# Design review: a nanobody against ribosomal protein bS6

The starting design is a 119-residue nanobody that sits across the strands and neighbouring loops of small ribosomal subunit protein bS6. Every structure and outcome here is a model prediction, not an experimental result.

Target sequence: MAKYETMLITSAALDEEATAALVGKFKTLIENNGTIDSIDEWGKRRLAYPINDEEEGVYTVINFTSEPSFPAELDRVYKITEGVMRSLIVAHEE

Starting design: QVQLQESGGGLVQAGGSLRLSCAASGFIDSILTIGWYRQAPGKEREFVAAIYSRGTTDYADSVKGRFTISRDNAKNTVYLQMNSLKPEDTAVYYCAAEVLRRSKLTTYWGQGTQVTVSS

The predicted pose of the binder on its target:
Amino acid sequence: MAKYETMLITSAALDEEATAALVGKFKTLIENNGTIDSIDEWGKRRLAYPINDEEEGVYTVINFTSEPSFPAELDRVYKITEGVMRSLIVAHEE
Amino acid sequence: QVQLQESGGGLVQAGGSLRLSCAASGFIDSILTIGWYRQAPGKEREFVAAIYSRGTTDYADSVKGRFTISRDNAKNTVYLQMNSLKPEDTAVYYCAAEVLRRSKLTTYWGQGTQVTVSS
Repeated sequence: MAKYETMLITSAALDEEATAALVGKFKTLIENNGTIDSIDEWGKRRLAYPINDEEEGVYTVINFTSEPSFPAELDRVYKITEGVMRSLIVAHEE
Repeated sequence: QVQLQESGGGLVQAGGSLRLSCAASGFIDSILTIGWYRQAPGKEREFVAAIYSRGTTDYADSVKGRFTISRDNAKNTVYLQMNSLKPEDTAVYYCAAEVLRRSKLTTYWGQGTQVTVSS
């Protein structure tokens, strides 16, 4: 088991229910493959500094513990899921 | 951390082209967004173009159709192809990367490369 950090940025065009369902899908996927250590919902934020004032995303950061093989599957599912604008998975140091 | 090294700036006639390069090193797997910003003398630094971790690109309205951002993952290098250059494109161009680490986004900047477009 190793520790990871993931950032999920979902489309601001999704309403609150659709956003919650999308984020919930990934929470469940992570829980089925490991343990969620923390979730930090940053909410709607402007994309990248400095960025187009008209571009926003909903930011969620999840710290989790899983087998080293799982992050590749999470990344694969991120890349094929509509509504996921940006994503990143980083191995935790220590 | 992440180190960014720009190259490819110079003097060019209006209507000409330049290609800027940004070589990234360090914790490059933690880069969420990498892109280009520019700052003309006496003006605020402004967004030019970005490429995101999923490969999507974004451009400032003032450069759409003239500039193209791309990435060579094998070389960990991001390029900005600048065509149909105008005197108003004159600026110091900076490579910048957003990096996620320990639940914080931090922006790392290169030292900049001068682009001068003469009329």

Numbering is sequential along each chain, not by an antibody scheme. The binder's CDR3 covers target M7, W42 and L88, with polar links to E5, N63 and E93. CDR1 rests on target I9, L88 and V90, CDR2 meets the region around target R86, and framework Y37 lies against target Y49 and P50.

## 1. S to M at position 53

Binder S53 hydrogen-bonds to the backbone of target S87. Following the swap, the binder is predicted to bind more weakly. No reliable pose emerges, but methionine lacks the hydroxyl that probably makes this bond.

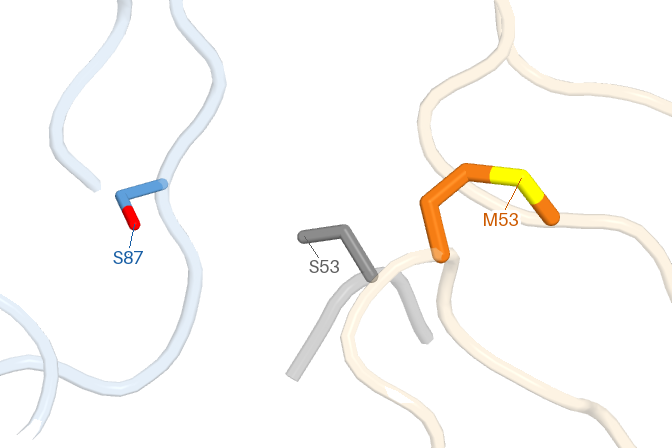
S to M at position 53 beside target S87, with the old side chain gray, the new one orange and the target blue. Throughout, dashed lines are the polar contacts of just the one model drawn; the description keeps to bonds found in a majority of the models.

## 2. L to H at position 100

Binder L100 lies against target E5, M7 and L88. Of the running best and this mutant, the better predicted binder is the running best. The mutant's placement is uncertain; a polar ring plausibly suits this largely hydrophobic patch poorly.

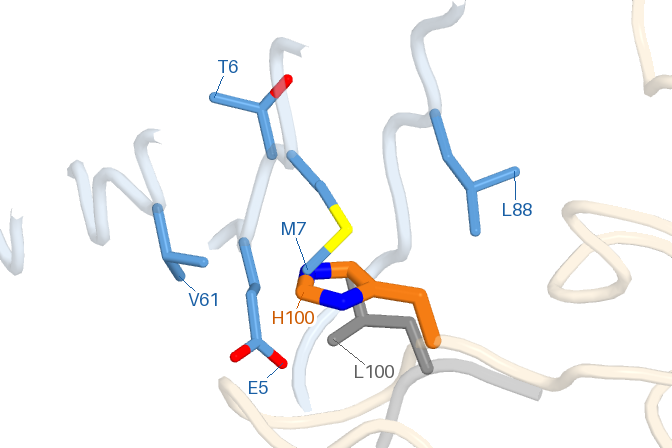
L to H at position 100, laid onto the earlier pose, with target E5, M7, V61 and L88.

## 3. L to M at position 105

Binder L105 rests on target M7 and W42. The verdict on this mutant is weaker predicted binding. It has no dependable pose, though flexible methionine may fit less snugly than branched leucine.

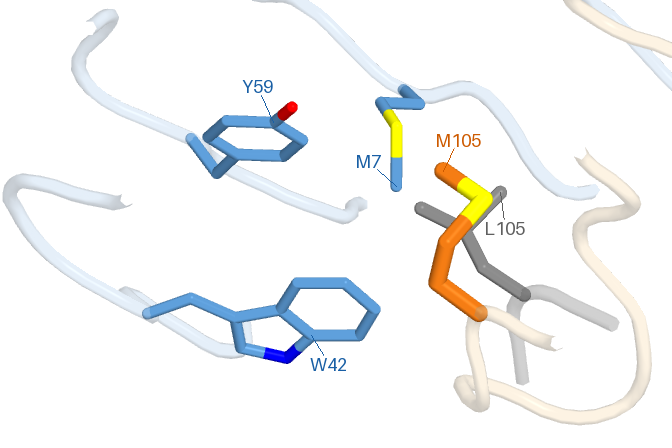
L to M at position 105, with target M7, W42 and Y59.

## 4. Y to W at position 52

Binder Y52 leans on target R86 and hydrogen-bonds to it. The prediction marks this mutant as a better binder, and it becomes the running best.

W52 keeps contact with target R86, reaches I9, Y49 and I51, and hydrogen-bonds to Y49. Binder F47 and A50 also meet target Y49, while binder R54 trades target V84 for D75 and binder L32 leaves target I9. Broader packing by the larger ring probably explains the gain.

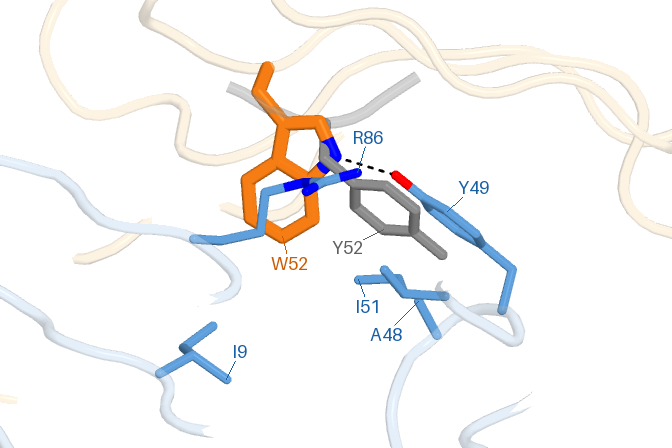
Y to W at position 52, with target I9, Y49, I51 and R86.

## 5. T to S at position 33

Binder T33 only grazes target Y49. Predicted binding deteriorates after the swap. Serine grazes it too, but binder W52 loses target I9 and binder D58 loses its hydrogen bond to target Y49. Threonine's methyl may help position its neighbours.

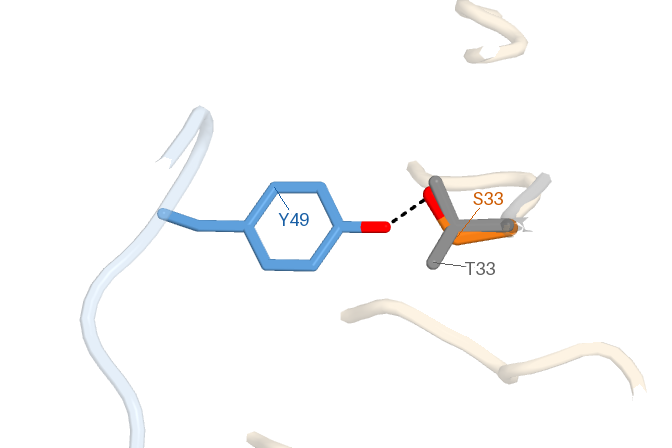
T to S at position 33, with target Y49.

## 6. W to T at position 52

Binder W52 spans target I9, Y49, I51 and R86. Following the swap, the binder is expected to bind more weakly. T52 makes no lasting contact, and binder D58 loses its polar links to target Y49 and R86. A small neutral residue apparently offers too little here, although binder E98 gains a salt bridge to target R86.

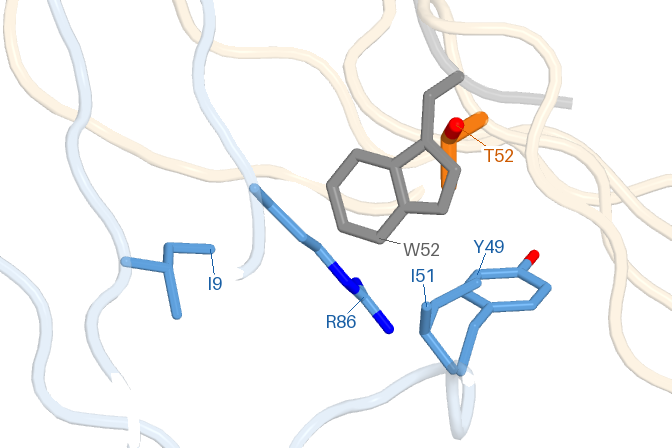
W to T at position 52, with target I9, Y49, I51 and R86.

## 7. S to E at position 30

Binder S30 brushes target L88 and V90. Between this mutant and the running best, the prediction favors the running best. E30 only skims target V90 and H92, so the contacts leave the loss unexplained.

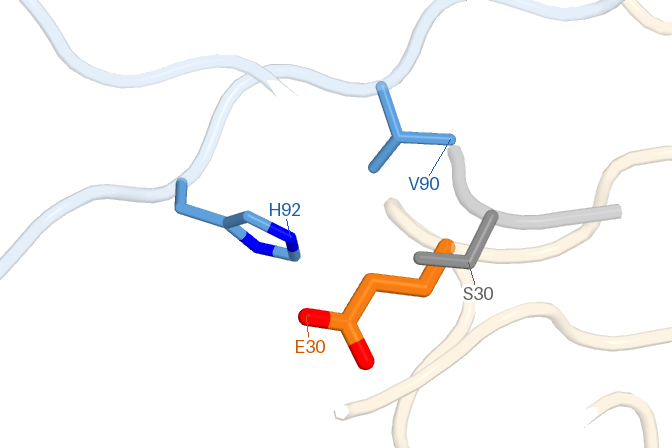
S to E at position 30, with target V90 and H92.

## 8. S to L at position 103

Binder S103 hydrogen-bonds to target E5, D40 and N63, and its backbone also bonds to E5. The computed verdict is that this mutant binds worse. Its pose is unresolved, but leucine has no hydroxyl and probably breaks this polar network.

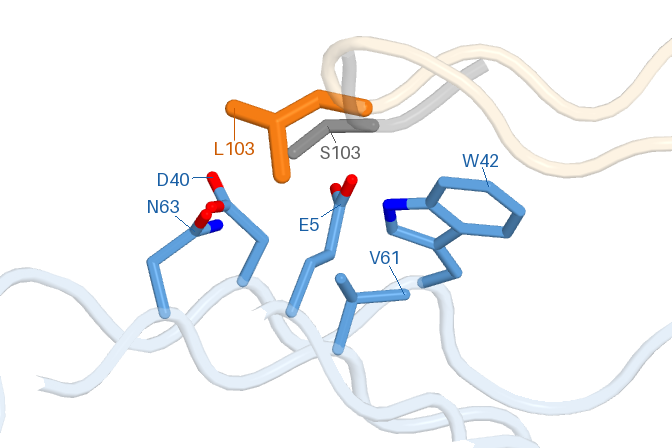
S to L at position 103, with target E5, D40 and N63.

## 9. S to Y at position 103

Binder S103 again starts out linked to target E5, D40 and N63. The prediction marks this mutant as a far worse binder. No trustworthy pose results. Tyrosine has a hydroxyl, but its bulky ring likely crowds the site and carries that group past its partners.

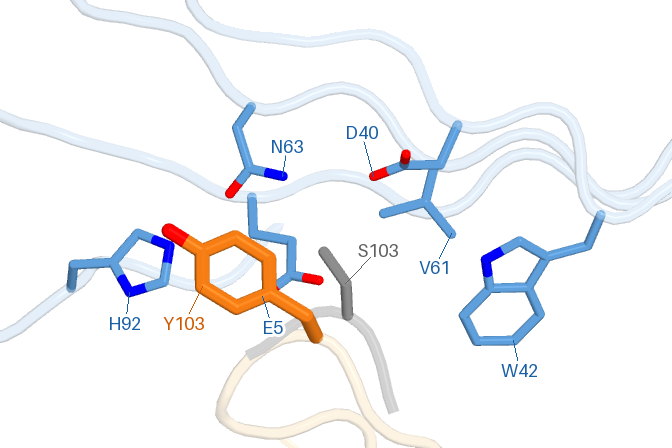
S to Y at position 103, with target E5, D40, W42 and N63.

## 10. L to M at position 32

Binder L32 sits against target L88. Predicted binding remains comparable after the swap, and the running best keeps leucine. M32 holds the same hydrophobic contact, which seems sufficient even though binder W52 loses packing against target I9, Y49 and I51.

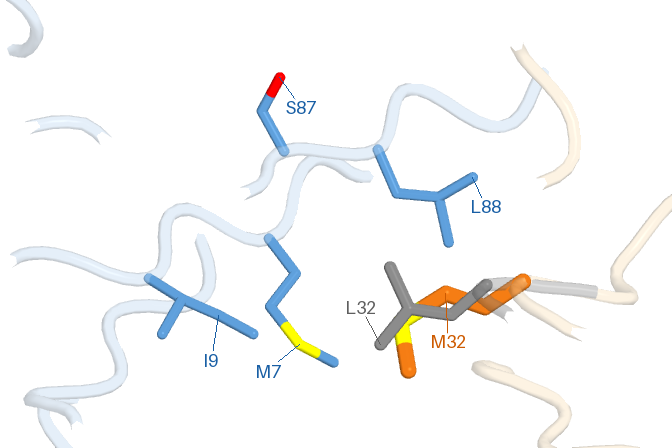
L to M at position 32, with target M7, I9 and L88.

## 11. R to L at position 54

Binder R54 lies along target D75 and K79, forming a salt bridge with D75. Following the swap, modelled binding is weaker. L54 scarcely reaches target D75, K79 and S87, and target M7 exchanges binder L105 for L32. The lost charge pair and shorter reach are likely causes.

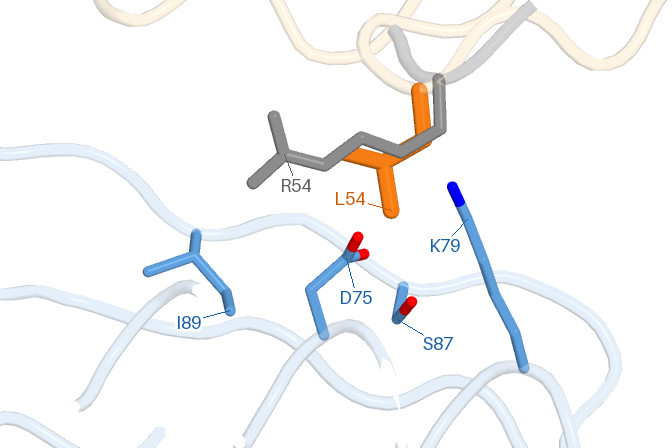
R to L at position 54, with target D75, K79 and S87.

## 12. R to Y at position 102

Binder R102 hydrogen-bonds through its backbone to target E5. Of the running best and this mutant, neither is predicted to bind better, so arginine stays. Y102 keeps that bond and adds contact with target H92, while binder S103 loses a hydrogen bond to target E5. These changes may cancel.

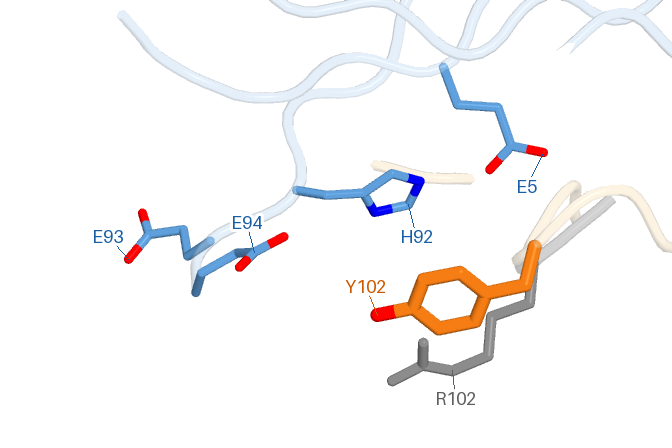
R to Y at position 102, with target E5, H92 and E93.

## 13. S to N at position 30 and L to F at position 100

Binder S30 brushes target L88 and V90, and binder L100 contacts target E5, M7 and L88. The verdict on this mutant is stronger predicted binding, and both swaps join W52 in the running best.

N30 remains marginal, whereas F100 keeps leucine's partners and adds target T6, V61 and V90. Binder W52 shifts from target I9 and Y49 to S87, and binder R101 settles against target E93. Fuller coverage of the hydrophobic patch is a plausible reason, but neither swap is tested alone.

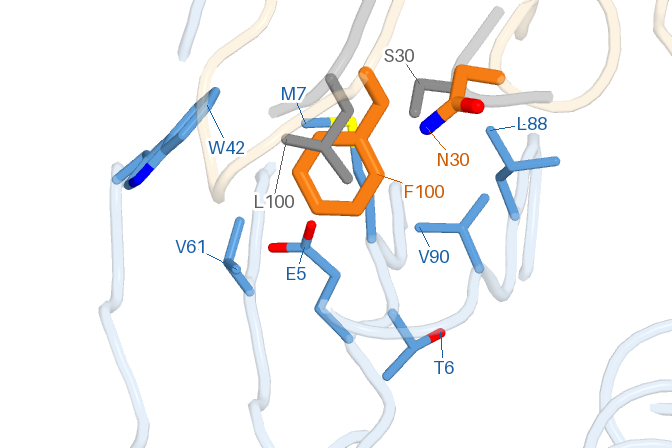
S to N at position 30 and L to F at position 100, with target M7, V61, L88 and V90.

## 14. W to D at position 52

Binder W52 now touches target R86 and S87. The prediction marks this mutant as a far better binder, and it becomes the running best.

D52 forms a salt bridge with target R86, and binder L32 and T33 close around that arginine. Binder R54 loses its bridge to target D75, and binder D58 its hydrogen bond to target Y49. Since similarly small threonine fares poorly on an earlier design, charge probably matters more than reduced size.

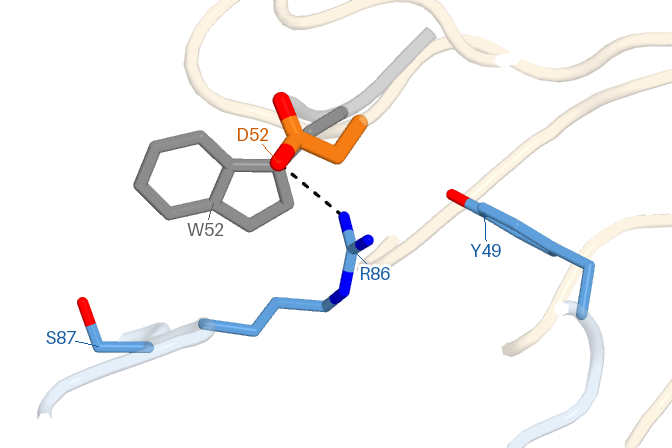
W to D at position 52, with target Y49, R86 and S87.

## 15. D to Q at position 52 and R to D at position 102

Binder D52 pairs with target R86, while binder R102 now bridges to target E93 besides its backbone bond to E5. Predicted binding deteriorates sharply after these swaps.

Q52 still touches target R86 but forms no salt bridge, although binder E98 gains one. D102 keeps the backbone bond, loses its bridge and brings negative charge near target E5. Both swaps plausibly hurt, in unknown proportions.

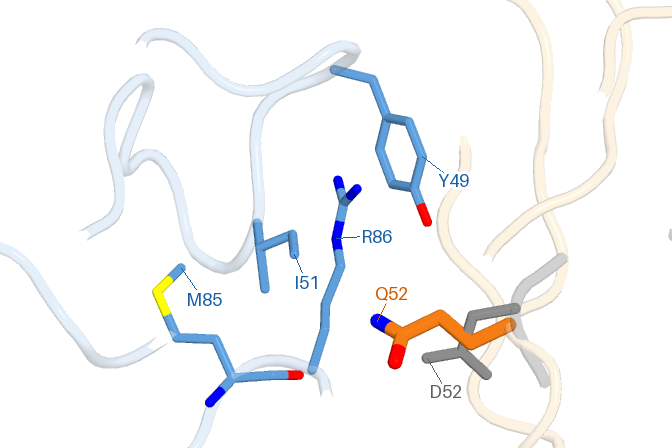
D to Q at position 52, with target Y49, I51, M85 and R86.

## 16. D to V at position 58 and F to I at position 100

Binder D58 rests on target Y49, and binder F100 covers target E5, T6, M7, V61, L88 and V90. Of the two designs, the running best is the better predicted binder.

V58 retains target Y49, but I100 reaches only target M7 and W42, and binder Y37 and E98 release target A48. Reduced coverage may explain the loss, though the swap at 58 could contribute.

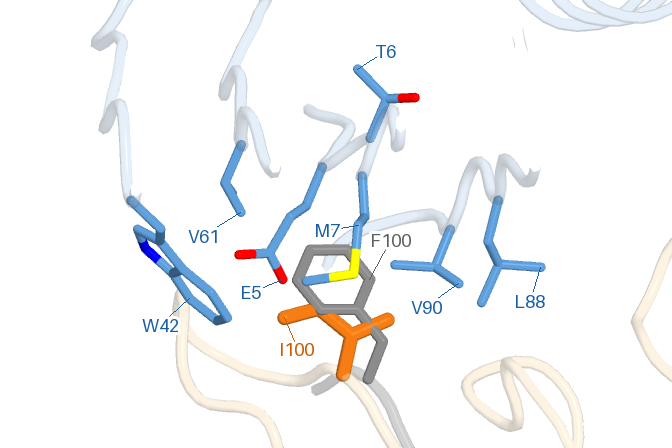
F to I at position 100, with target M7, W42, V61, L88 and V90.

## 17. R to N at position 102 and L to E at position 105

Binder R102 links to target E5 and E93, and binder L105 lies on target M7 and W42. The computed verdict is that this mutant binds far worse.

N102 keeps the backbone bond, but both it and binder R101 lack the earlier bridges to target E93. E105 keeps target W42 and pairs with R45, yet leaves M7. Lost charge pairs and an acid on a hydrophobic surface may both be responsible.

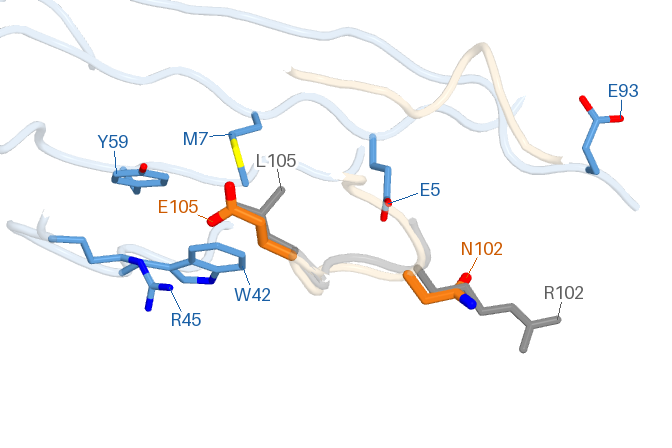
R to N at position 102 and L to E at position 105, with target E5, M7, W42, R45 and E93.

## The resulting design and what the target wants

The best design overall is mutant 14, which carries N30, D52 and F100. It is predicted to bind far better than the start, with a confidently modelled interface.

Final design: QVQLQESGGGLVQAGGSLRLSCAASGFIDNILTIGWYRQAPGKEREFVAAIDSRGTTDYADSVKGRFTISRDNAKNTVYLQMNSLKPEDTAVYYCAAEVFRRSKLTTYWGQGTQVTVSS

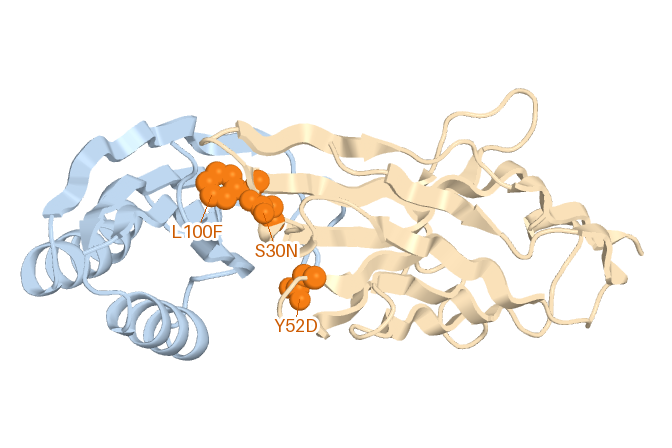
The final complex, with the target pale blue, the binder pale orange and side chains that differ from the start as orange spheres.

The predictions favor hydrophobic packing flanked by matched charges. The clearest preference is aspartate at binder position 52, facing target R86. Phenylalanine at 100 appears to suit the patch around target M7, V61, L88 and V90, although that evidence comes from paired swaps. Leucine is favored at 105, against target M7 and W42, and serine at 103, among target E5 and N63.

Around these, the predictions support keeping binder T33, S53 and R54, and probably positive charge at 101 and 102 near target E93. Methionine at 32 and tyrosine at 102 are tolerated on an earlier design. The predictions disfavor bulk at 103, histidine at 100, glutamate at 30 and a small neutral residue at 52; paired swaps also argue against acids at 102 and 105.